User: What chemical problem does this site on the bacterial acylneuraminate cytidylyltransferase family protein pose for a minibinder?

Model: The site spans helices, loops and the start of the target chain, mixing nonpolar patches with charged side chains and backbone polar groups. A binder has to cover the greasy parts while compensating any polar group it takes out of water. Every structure and binding outcome here is computed, and none is measured.

User: Here is the target sequence: MTKQPIPNTLAIIPARGGSKGLPRKNVKPLGGIPLIAHTIQAALKSRLERVIVSTDDDEIAEIARDWGAEVPFKRPPEFSSDQSTSLSVLLHALQWMEESANYQVNHVIFLQPTSPFRNAQHIDAALQKHLYSDKNSLIGVTDVQEFHPYFMFKLDSTDSLAPLFQFEKRPLRRQDLPAFYRINGAIYISKRSYYTNLPEKAAIFDWDSLAAYVMDAPSSIDINDYLDFQRAELMLREKGEEIG

The starting binder, which is the first running best, is: MSEAERIAEEMLEALAKAKSKEELEEIYMRYLRKLVRSPGANDKQVIYFKKKMFDAWARKFGDDDFYVD

The predicted pose of the binder on its target:
């Protein structure tokens, strides 16, 4: 027997009740189940040992429990405002689990509900890569594709463009562009030790010690607004359609 | 026997009958949802349920290497 939960791995799923871009998005059904449930299912099916939801909202907490996640606390108001950082949410959850639940944590996995197509296989692959890495952190990334930085500009107040990057030789053809990657928001993993003695405004991952888990564009969809939600619904219908 | 123990026994019987990895996962999720709603559920029970799902997975379908590159 070799497949087992990986000890001392804590998944934190942040889900605030007050969302600005898409009201109540975490409970809004996507493909017939609440948005947050896609992430809860992915985490529970993975090798992650503990999966908790941090929320200030009683409806979200009930839904999270209904889908099998632990909700060991109600997120305090000081970590539930528009000014609250992801780091503050993560640190509160981590401290609660270590101090109140006496749960030893070696690795923290931060899973945003807005990445509903990141699944258990993605989580397991990323976690294995992190465990074999010499880096403090790992993040999910995806290819920038048509929004390549070599074709980006700053725009000044006179509508004049300046290239984002300076080149000695500008690539002439699209096939000559180097591969670039962007944070996709789907997976953040760090060693527990990274969170010791951080400045208050530090990132949830270590910029100076960082590995990547590359994901394809469909799996990297990030839901921020109504259009994103509609696109995600269309993709589920195309992927899941069968003649009955 | 406790409610958690009853839920666990039912899950183990259902896992034994699963015919696919997808069915194993659905069974595990169904019974885990029952467990976490029951009074007094704790972290050891949650971990136990996941361990039993993976035991059934390995027994029925063999181990998978999840390393990707």
């Amino acid at each position: 027997m070799t497949k087992q939960p990986i000890p001392n791995t804590l998944a934190i799923i942040p889900a605030r009740g007050g969302s600005k871009g898409l009201p109540r998005k975490n409970v809004k059904p996507l493909g017939g189940i609440p948005l947050i449930a896609h992430t809860i299912q992915a985490a529970l099916k993975s090798r992650l040992e503990r999966v908790i939801v941090s929320t200030d909202d009683d409806e979200i907490a009930e839904i999270a429990r209904d889908w099998g996640a632990e909700v060991p606390f109600k997120r305090p108001p000081e970590f539930s405002s528009d000014q609250s950082t992801s780091l503050s949410v993560l640190l509160h959850a981590l401290q609660w689990m270590e101090e109140s639940a006496n749960y030893q944590v070696n690795h923290v996995i931060f899973l945003q509900p807005t990445s509903p197509f990141r699944n258990a296989q993605h989580i397991d692959a990323a976690l294995q890569k992190h465990l074999y890495s010499d880096k403090n952190s790992l993040i999910g990334v995806t290819d920038v594709q048509e929004f390549h930085p070599y074709f980006m500009f700053k725009l000044d107040s006179t509508d004049s463009l300046a290239p984002l990057f300076q080149f000695e030789k500008r690539p002439l053809r699209r096939q000559d562009l180097p591969a670039f990657y962007r944070i996709n928001g789907a997976i953040y993993i760090s060693k527990r030790s990274y969170y010791t003695n951080l400045p208050e405004k530090a990132a949830i991952f270590d910029w100076d010690s960082l590995a990547a888990y590359v994901m394809d564009a469909p799996s990297s969809i990030d839901i921020n607004d109504y259009l994103d939600f509609q696109r995600a619904e269309l993709m589920l219908r195309e992927k899941g359609e069968e003649i009955g | 026997m406790s409610e958690a123990e009853r839920i666990a026994e039912e899950m183990l019987e259902a896992l034994a009958k699963a015919k696919s990895k997808e069915e194993l996962e659905e069974i595990y999720m169904r019974y885990l949802r029952k467990l976490v709603r029951s009074p007094g559920a704790n972290d050891k029970q949650v971990i136990y349920f996941k361990k039993k799902m993976f035991d059934a997975w390995a027994r029925k379908f063999g181990d998978d290497d999840f390393y990707v590159d």

Each mutant changes the running best and is compared with it. Binder Lys50, in helix 3, rests on target Pro5 and Leu44 and hydrogen-bonds to the backbone of Ala43, Leu44, Ser46 and Leu48. What does lysine 50 to tyrosine do?

Model: The mutant is predicted to bind far more weakly, and no reliable pose emerges. Lysine's ammonium group can serve several backbone carbonyls where a target helix ends, which a rigid ring with one hydroxyl probably cannot match.

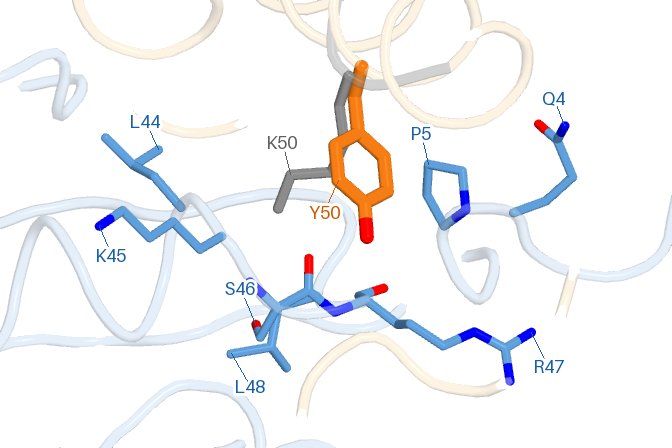
Lysine 50 to tyrosine, overlaid on the earlier pose near target Pro5, Leu44, Ser46 and Leu48, with the old side chain gray, the new one orange and target residues blue. In every panel, a dashed line is a polar contact in that particular model; the text goes by what most predictions agree on, which may be fewer bonds.

User: Phe66, in the binder's tail loop, lies against target Asp124, Ala125 and Gln128. What about phenylalanine 66 to tyrosine?

Model: Predicted binding is about the same, so the running best stands. The ring now meets target Met1 instead, suggesting that the tail can settle in more than one place.

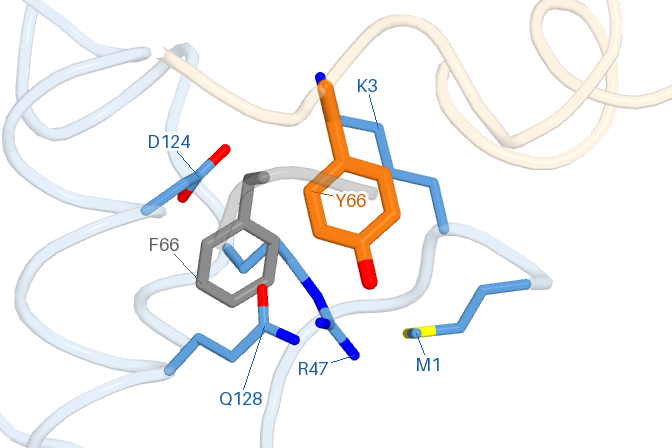
Phenylalanine 66 to tyrosine near target Met1, Asp124 and Gln128, with the old binder overlaid on the new pose.

User: In binder helix 2, Arg33 hydrogen-bonds to the backbone of target Asp66 and leans on Trp67. And arginine 33 to leucine?

Model: The mutation is computed to be neutral and is not kept. Leucine still touches target Trp67, while binder Arg37 picks up a bond to the Asp66 backbone, which may compensate. Binder Phe66 loses contact with target Gln128.

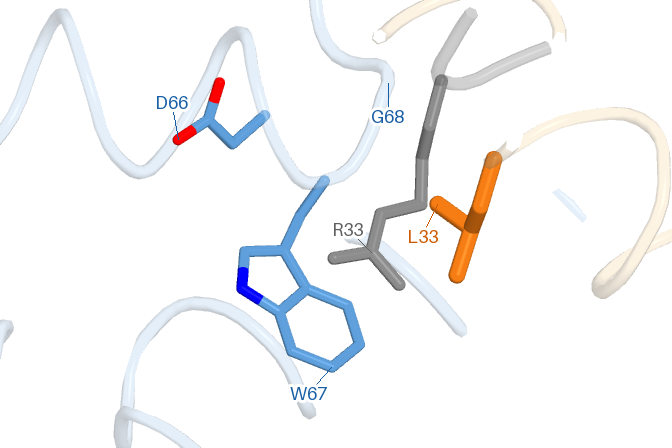
Arginine 33 to leucine beside target Asp66, Trp67 and Gly68.

User: Binder Tyr28, also in helix 2, covers target Leu44 and hydrogen-bonds to its backbone. How does tyrosine 28 to serine fare?

Model: It is computed to be unfavorable. Serine makes no lasting contact, presumably being too short, and binder Lys50 also loses its packing against Leu44. In the binder's tail, Tyr67 gains a hydrogen bond to target Asp124 and Phe66 leaves Gln128.

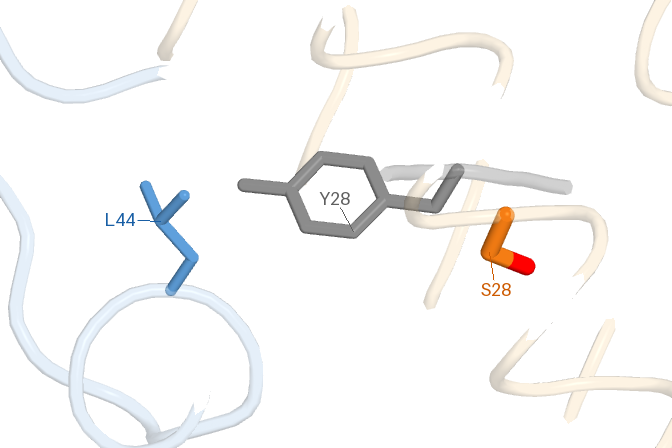
Tyrosine 28 to serine opposite target Leu44.

User: Tyr67 in the binder's tail touches target Gln128 and bonds to it through its own backbone. What follows from tyrosine 67 to glutamine?

Model: Little changes in predicted binding, and the mutation is dropped. Glutamine finds no stable partner and binder Phe66 also lets go of Gln128, so these tail contacts seem to contribute little.

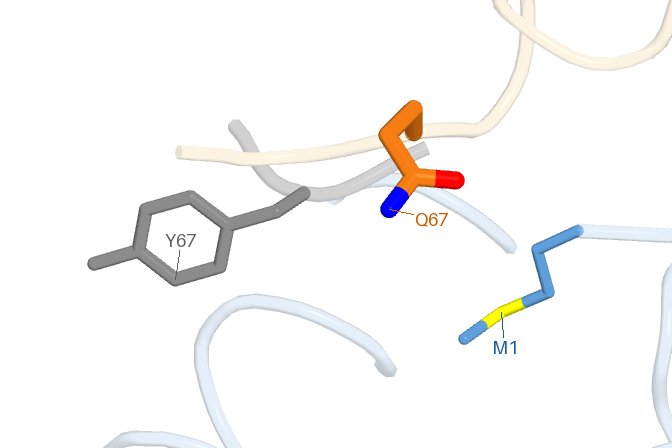
Tyrosine 67 to glutamine near target Met1, with the old binder overlaid on the new pose.

User: Binder Asp43, in helix 3, sits against target Arg50 and forms a salt bridge with it. What about aspartate 43 to asparagine?

Model: This mutant is predicted to bind about as tightly, leaving the running best in place. Asparagine stays against Arg50 and hydrogen-bonds to it and to the backbone of target Ala101. The pose shifts: binder Val46 reaches target Glu70, Tyr28 loses its bond to target Leu44, and the tail's packing on target Gln128 goes. The negative charge appears dispensable.

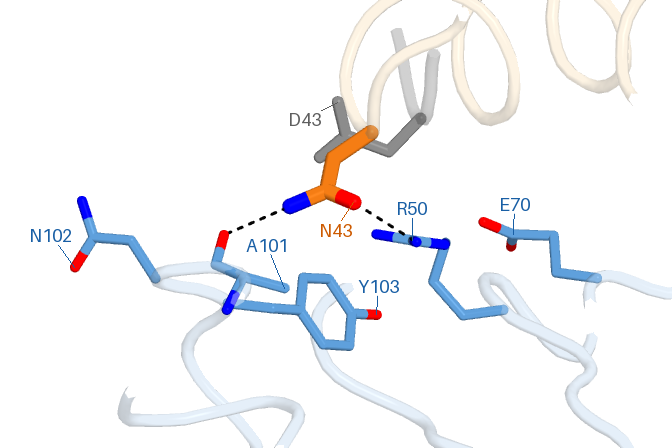
Aspartate 43 to asparagine among target Arg50, Glu70, Ala101 and Tyr103.

User: Leu32, in binder helix 2, nestles against target Leu44 and Gly68. What happens with leucine 32 to glutamate?

Model: The change is computed to be strongly unfavorable, with no dependable pose. It would probably bury a carboxylate against a nonpolar patch, with nothing to replace the water it sheds.

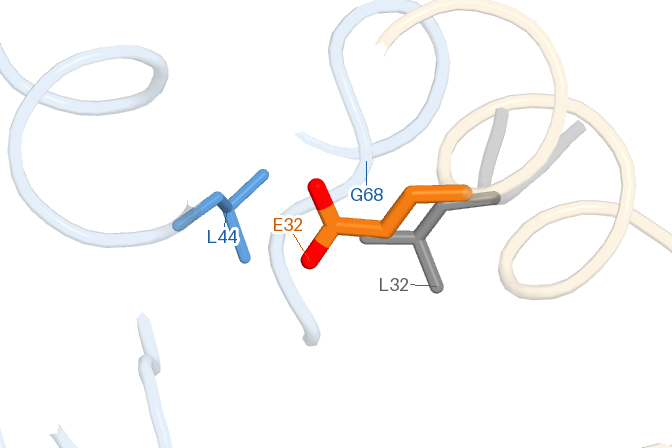
Leucine 32 to glutamate, overlaid on the earlier pose beside target Leu44 and Gly68.

User: Binder Phe54, in helix 3, contacts target Lys3, Gln4, Pro5, Ser46 and Arg47. And phenylalanine 54 to tryptophan?

Model: The mutant is predicted to bind more weakly, and its placement is uncertain. Tryptophan is still aromatic, but its larger ring system may not fit between these two stretches of target chain.

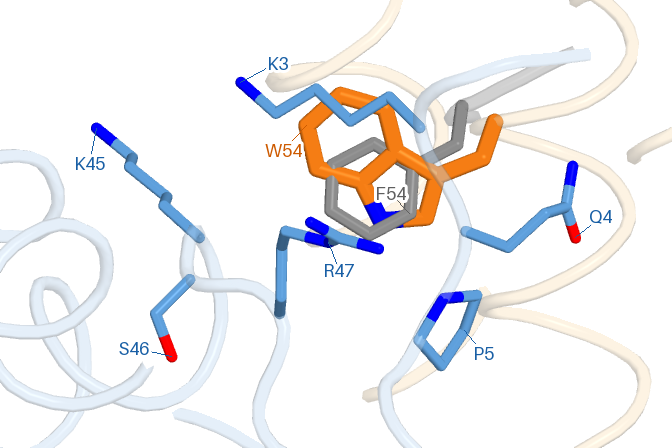
Phenylalanine 54 to tryptophan among target Lys3, Gln4, Pro5, Ser46 and Arg47.

User: Next door, binder Asp55 hydrogen-bonds to target Gln4. What does aspartate 55 to serine do?

Model: It makes no clear difference to predicted binding and is not retained. Serine only grazes target Lys3 and Gln4. The original bond is probably worth little because water can substitute for it.

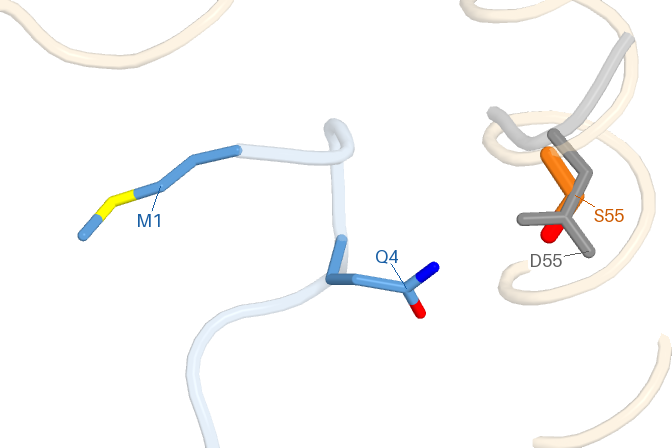
Aspartate 55 to serine near target Met1 and Gln4.

User: Back at binder Leu32, against target Leu44 and Gly68, how does leucine 32 to phenylalanine fare?

Model: This mutation is computed to be unfavorable, and the binder cannot be placed with confidence. Taken with the glutamate mutant, it suggests that the spot needs both nonpolar character and the right shape, with little room for a ring.

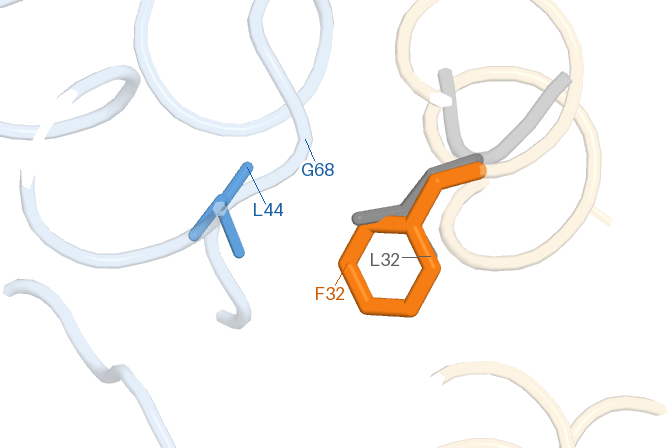
Leucine 32 to phenylalanine beside target Leu44 and Gly68.

User: Binder Tyr28 meets both the side chain and the backbone of target Leu44. What about tyrosine 28 to asparagine?

Model: Weaker binding is predicted, without a trustworthy pose. Like serine, asparagine can hydrogen-bond, but it likely lacks the reach and broad face that let tyrosine bond and pack at once.

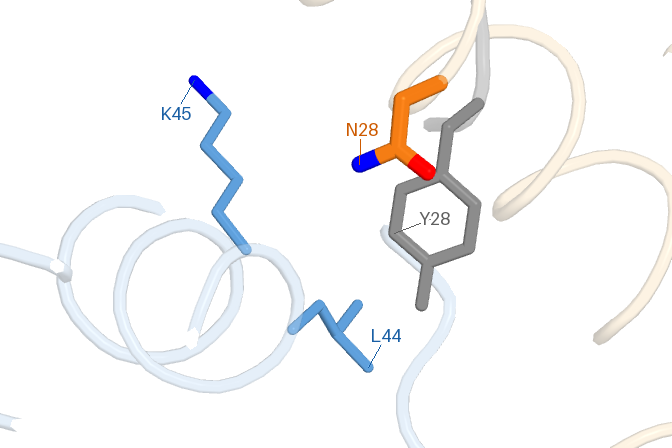
Tyrosine 28 to asparagine, overlaid on the earlier pose near target Leu44 and Lys45.

User: Binder Phe54 lies between the target's Lys3 to Pro5 stretch and its Ser46 and Arg47. What comes of phenylalanine 54 to aspartate?

Model: The mutant is predicted to bind much more weakly, and no convincing pose is found. Despite the positive charges nearby, a small carboxylate apparently cannot replace the ring's packing. With tryptophan also disfavored, fit seems to govern this position.

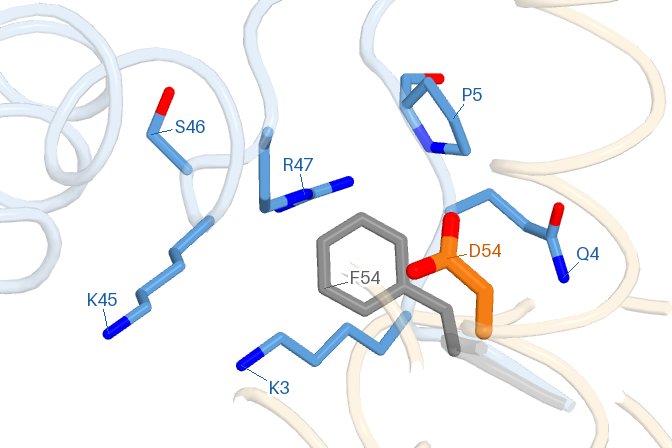
Phenylalanine 54 to aspartate, overlaid on the earlier pose near target Lys3, Pro5 and Arg47.

User: Met29, in binder helix 2, stretches across target Gln41, Leu44 and Lys45. And methionine 29 to alanine?

Model: That is computed to be unfavorable, leaving the pose in doubt. A methyl group probably leaves bare the helix surface that methionine's long, flexible chain covers.

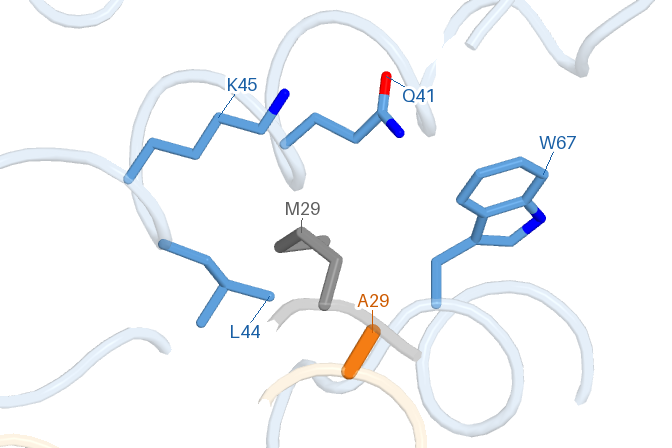
Methionine 29 to alanine facing target Gln41, Leu44, Lys45 and Trp67.

User: Returning to binder Asp43 and its salt bridge with target Arg50, what does aspartate 43 to phenylalanine do?

Model: The mutant is predicted to bind far more tightly and becomes the running best. The ring lies against target Glu49 and Arg50, and binder Ile47 gains contact with target Pro5. Charged side chains also offer methylene groups, and arginine has a flat face that suits aromatic rings. Since asparagine is neutral here, the gain likely comes from this packing rather than simply from removing the charge.

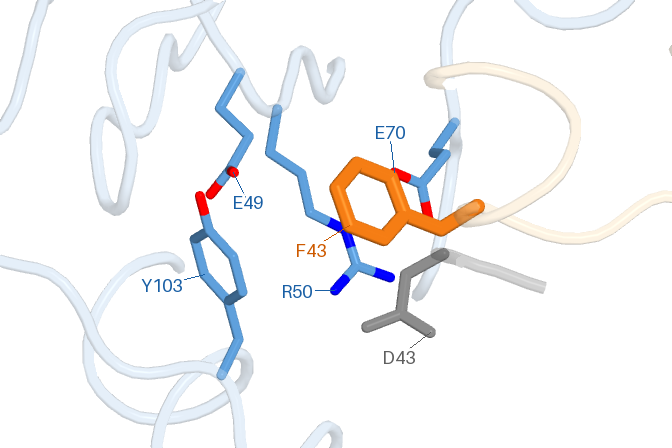
Aspartate 43 to phenylalanine among target Glu49, Arg50, Glu70 and Tyr103.

User: With Phe43 carried forward, the binder's terminal Asp69 has no persistent target contact. What about aspartate 69 to leucine?

Model: Computed binding is essentially unchanged, so Asp69 stays. Leucine touches target Tyr132, and binder Asp63 bonds to the backbone of target Thr2. A mobile chain end may gain too little from such contacts to matter.

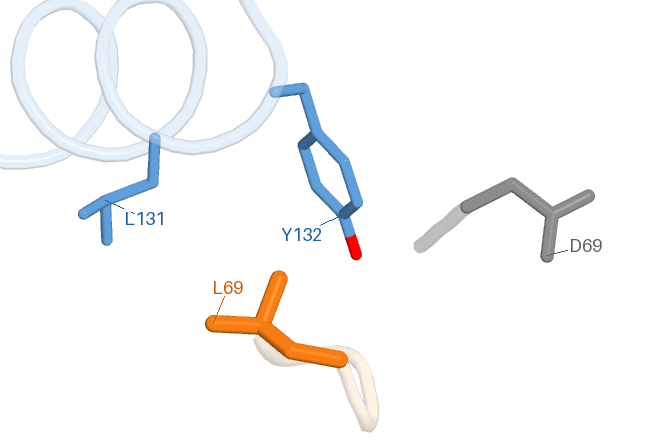
Aspartate 69 to leucine near target Leu131 and Tyr132, with the old binder overlaid on the new pose.

User: Binder Val46, in helix 3, makes no regular contact with the target. How does valine 46 to leucine fare?

Model: The mutation is computed to be favorable, and it joins Phe43 in the running best. Leucine reaches target Glu70. Binder Val36 also gains contact with target Asp66, while binder Trp57 touches target Lys3 and binder Asp63 bonds to the backbone of that lysine. The longer side chain probably fills a gap, and leucine's greater liking for helices may help.

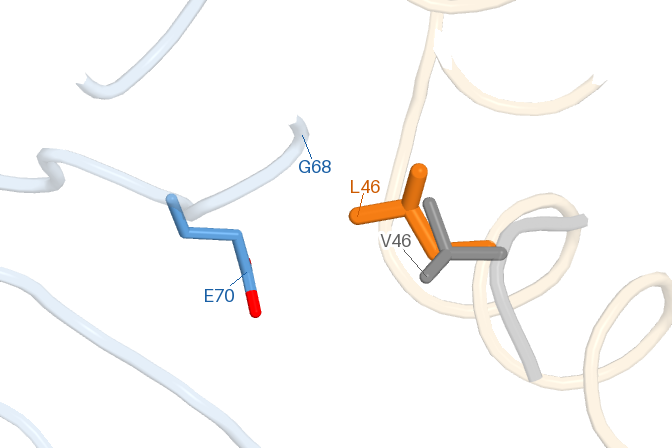
Valine 46 to leucine near target Gly68 and Glu70.

User: In this running best, binder Tyr67 rests on target Met1 and Tyr132. What does tyrosine 67 to histidine do?

Model: Predicted binding holds roughly level, and tyrosine is kept. Histidine only brushes target Gln128, and binder Phe66 loses target Ile6 and Leu131. As with glutamine at this position, shedding tail contacts seems to cost little.

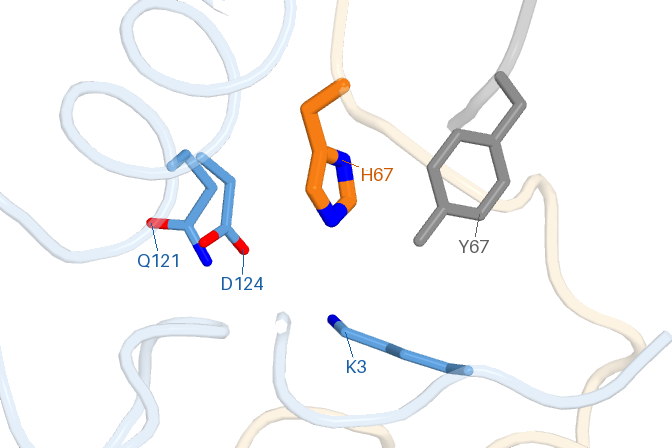
Tyrosine 67 to histidine near target Lys3, Gln121 and Asp124, with the old binder overlaid on the new pose.

User: Which design is best overall?

Model: The one carrying aspartate 43 to phenylalanine and valine 46 to leucine. It is predicted to bind far more tightly than the start, with a confidently modelled interface in which Phe43 also touches target Glu70 and Tyr103.

Its sequence is: MSEAERIAEEMLEALAKAKSKEELEEIYMRYLRKLVRSPGANFKQLIYFKKKMFDAWARKFGDDDFYVD

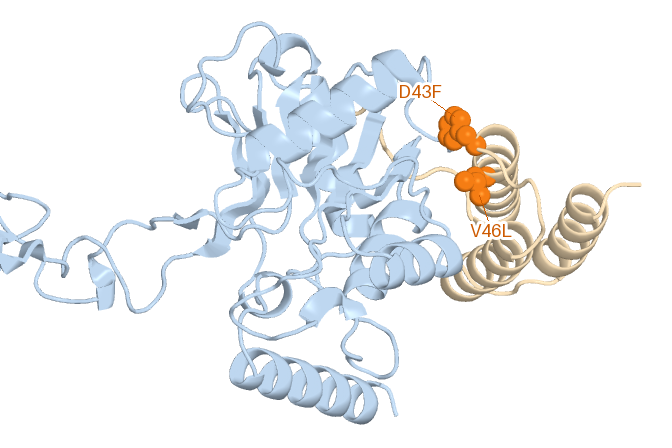
The whole final complex, with the target pale blue, the binder pale orange and the side chains that differ from the start as orange spheres.

User: What does this target want from a binder?

Model: The predictions favor close packing around target Leu44, supplied by tyrosine at binder position 28, methionine at 29 and leucine at 32. They favor lysine at binder position 50 to bond with the nearby target backbone, and phenylalanine at 54 beside target Pro5 and Arg47. Over the target's Glu49, Arg50 and Glu70, they prefer nonpolar cover to the original salt bridge, with phenylalanine at binder position 43 and leucine at 46.

Binder positions 33, 55, 66, 67 and 69 tolerate the changes tried, with no predicted gain. The predictions argue against shortening 28 or 29, putting an acidic or bulkier side chain at 32 or 54, and trading the ammonium group at 50 for an aromatic ring.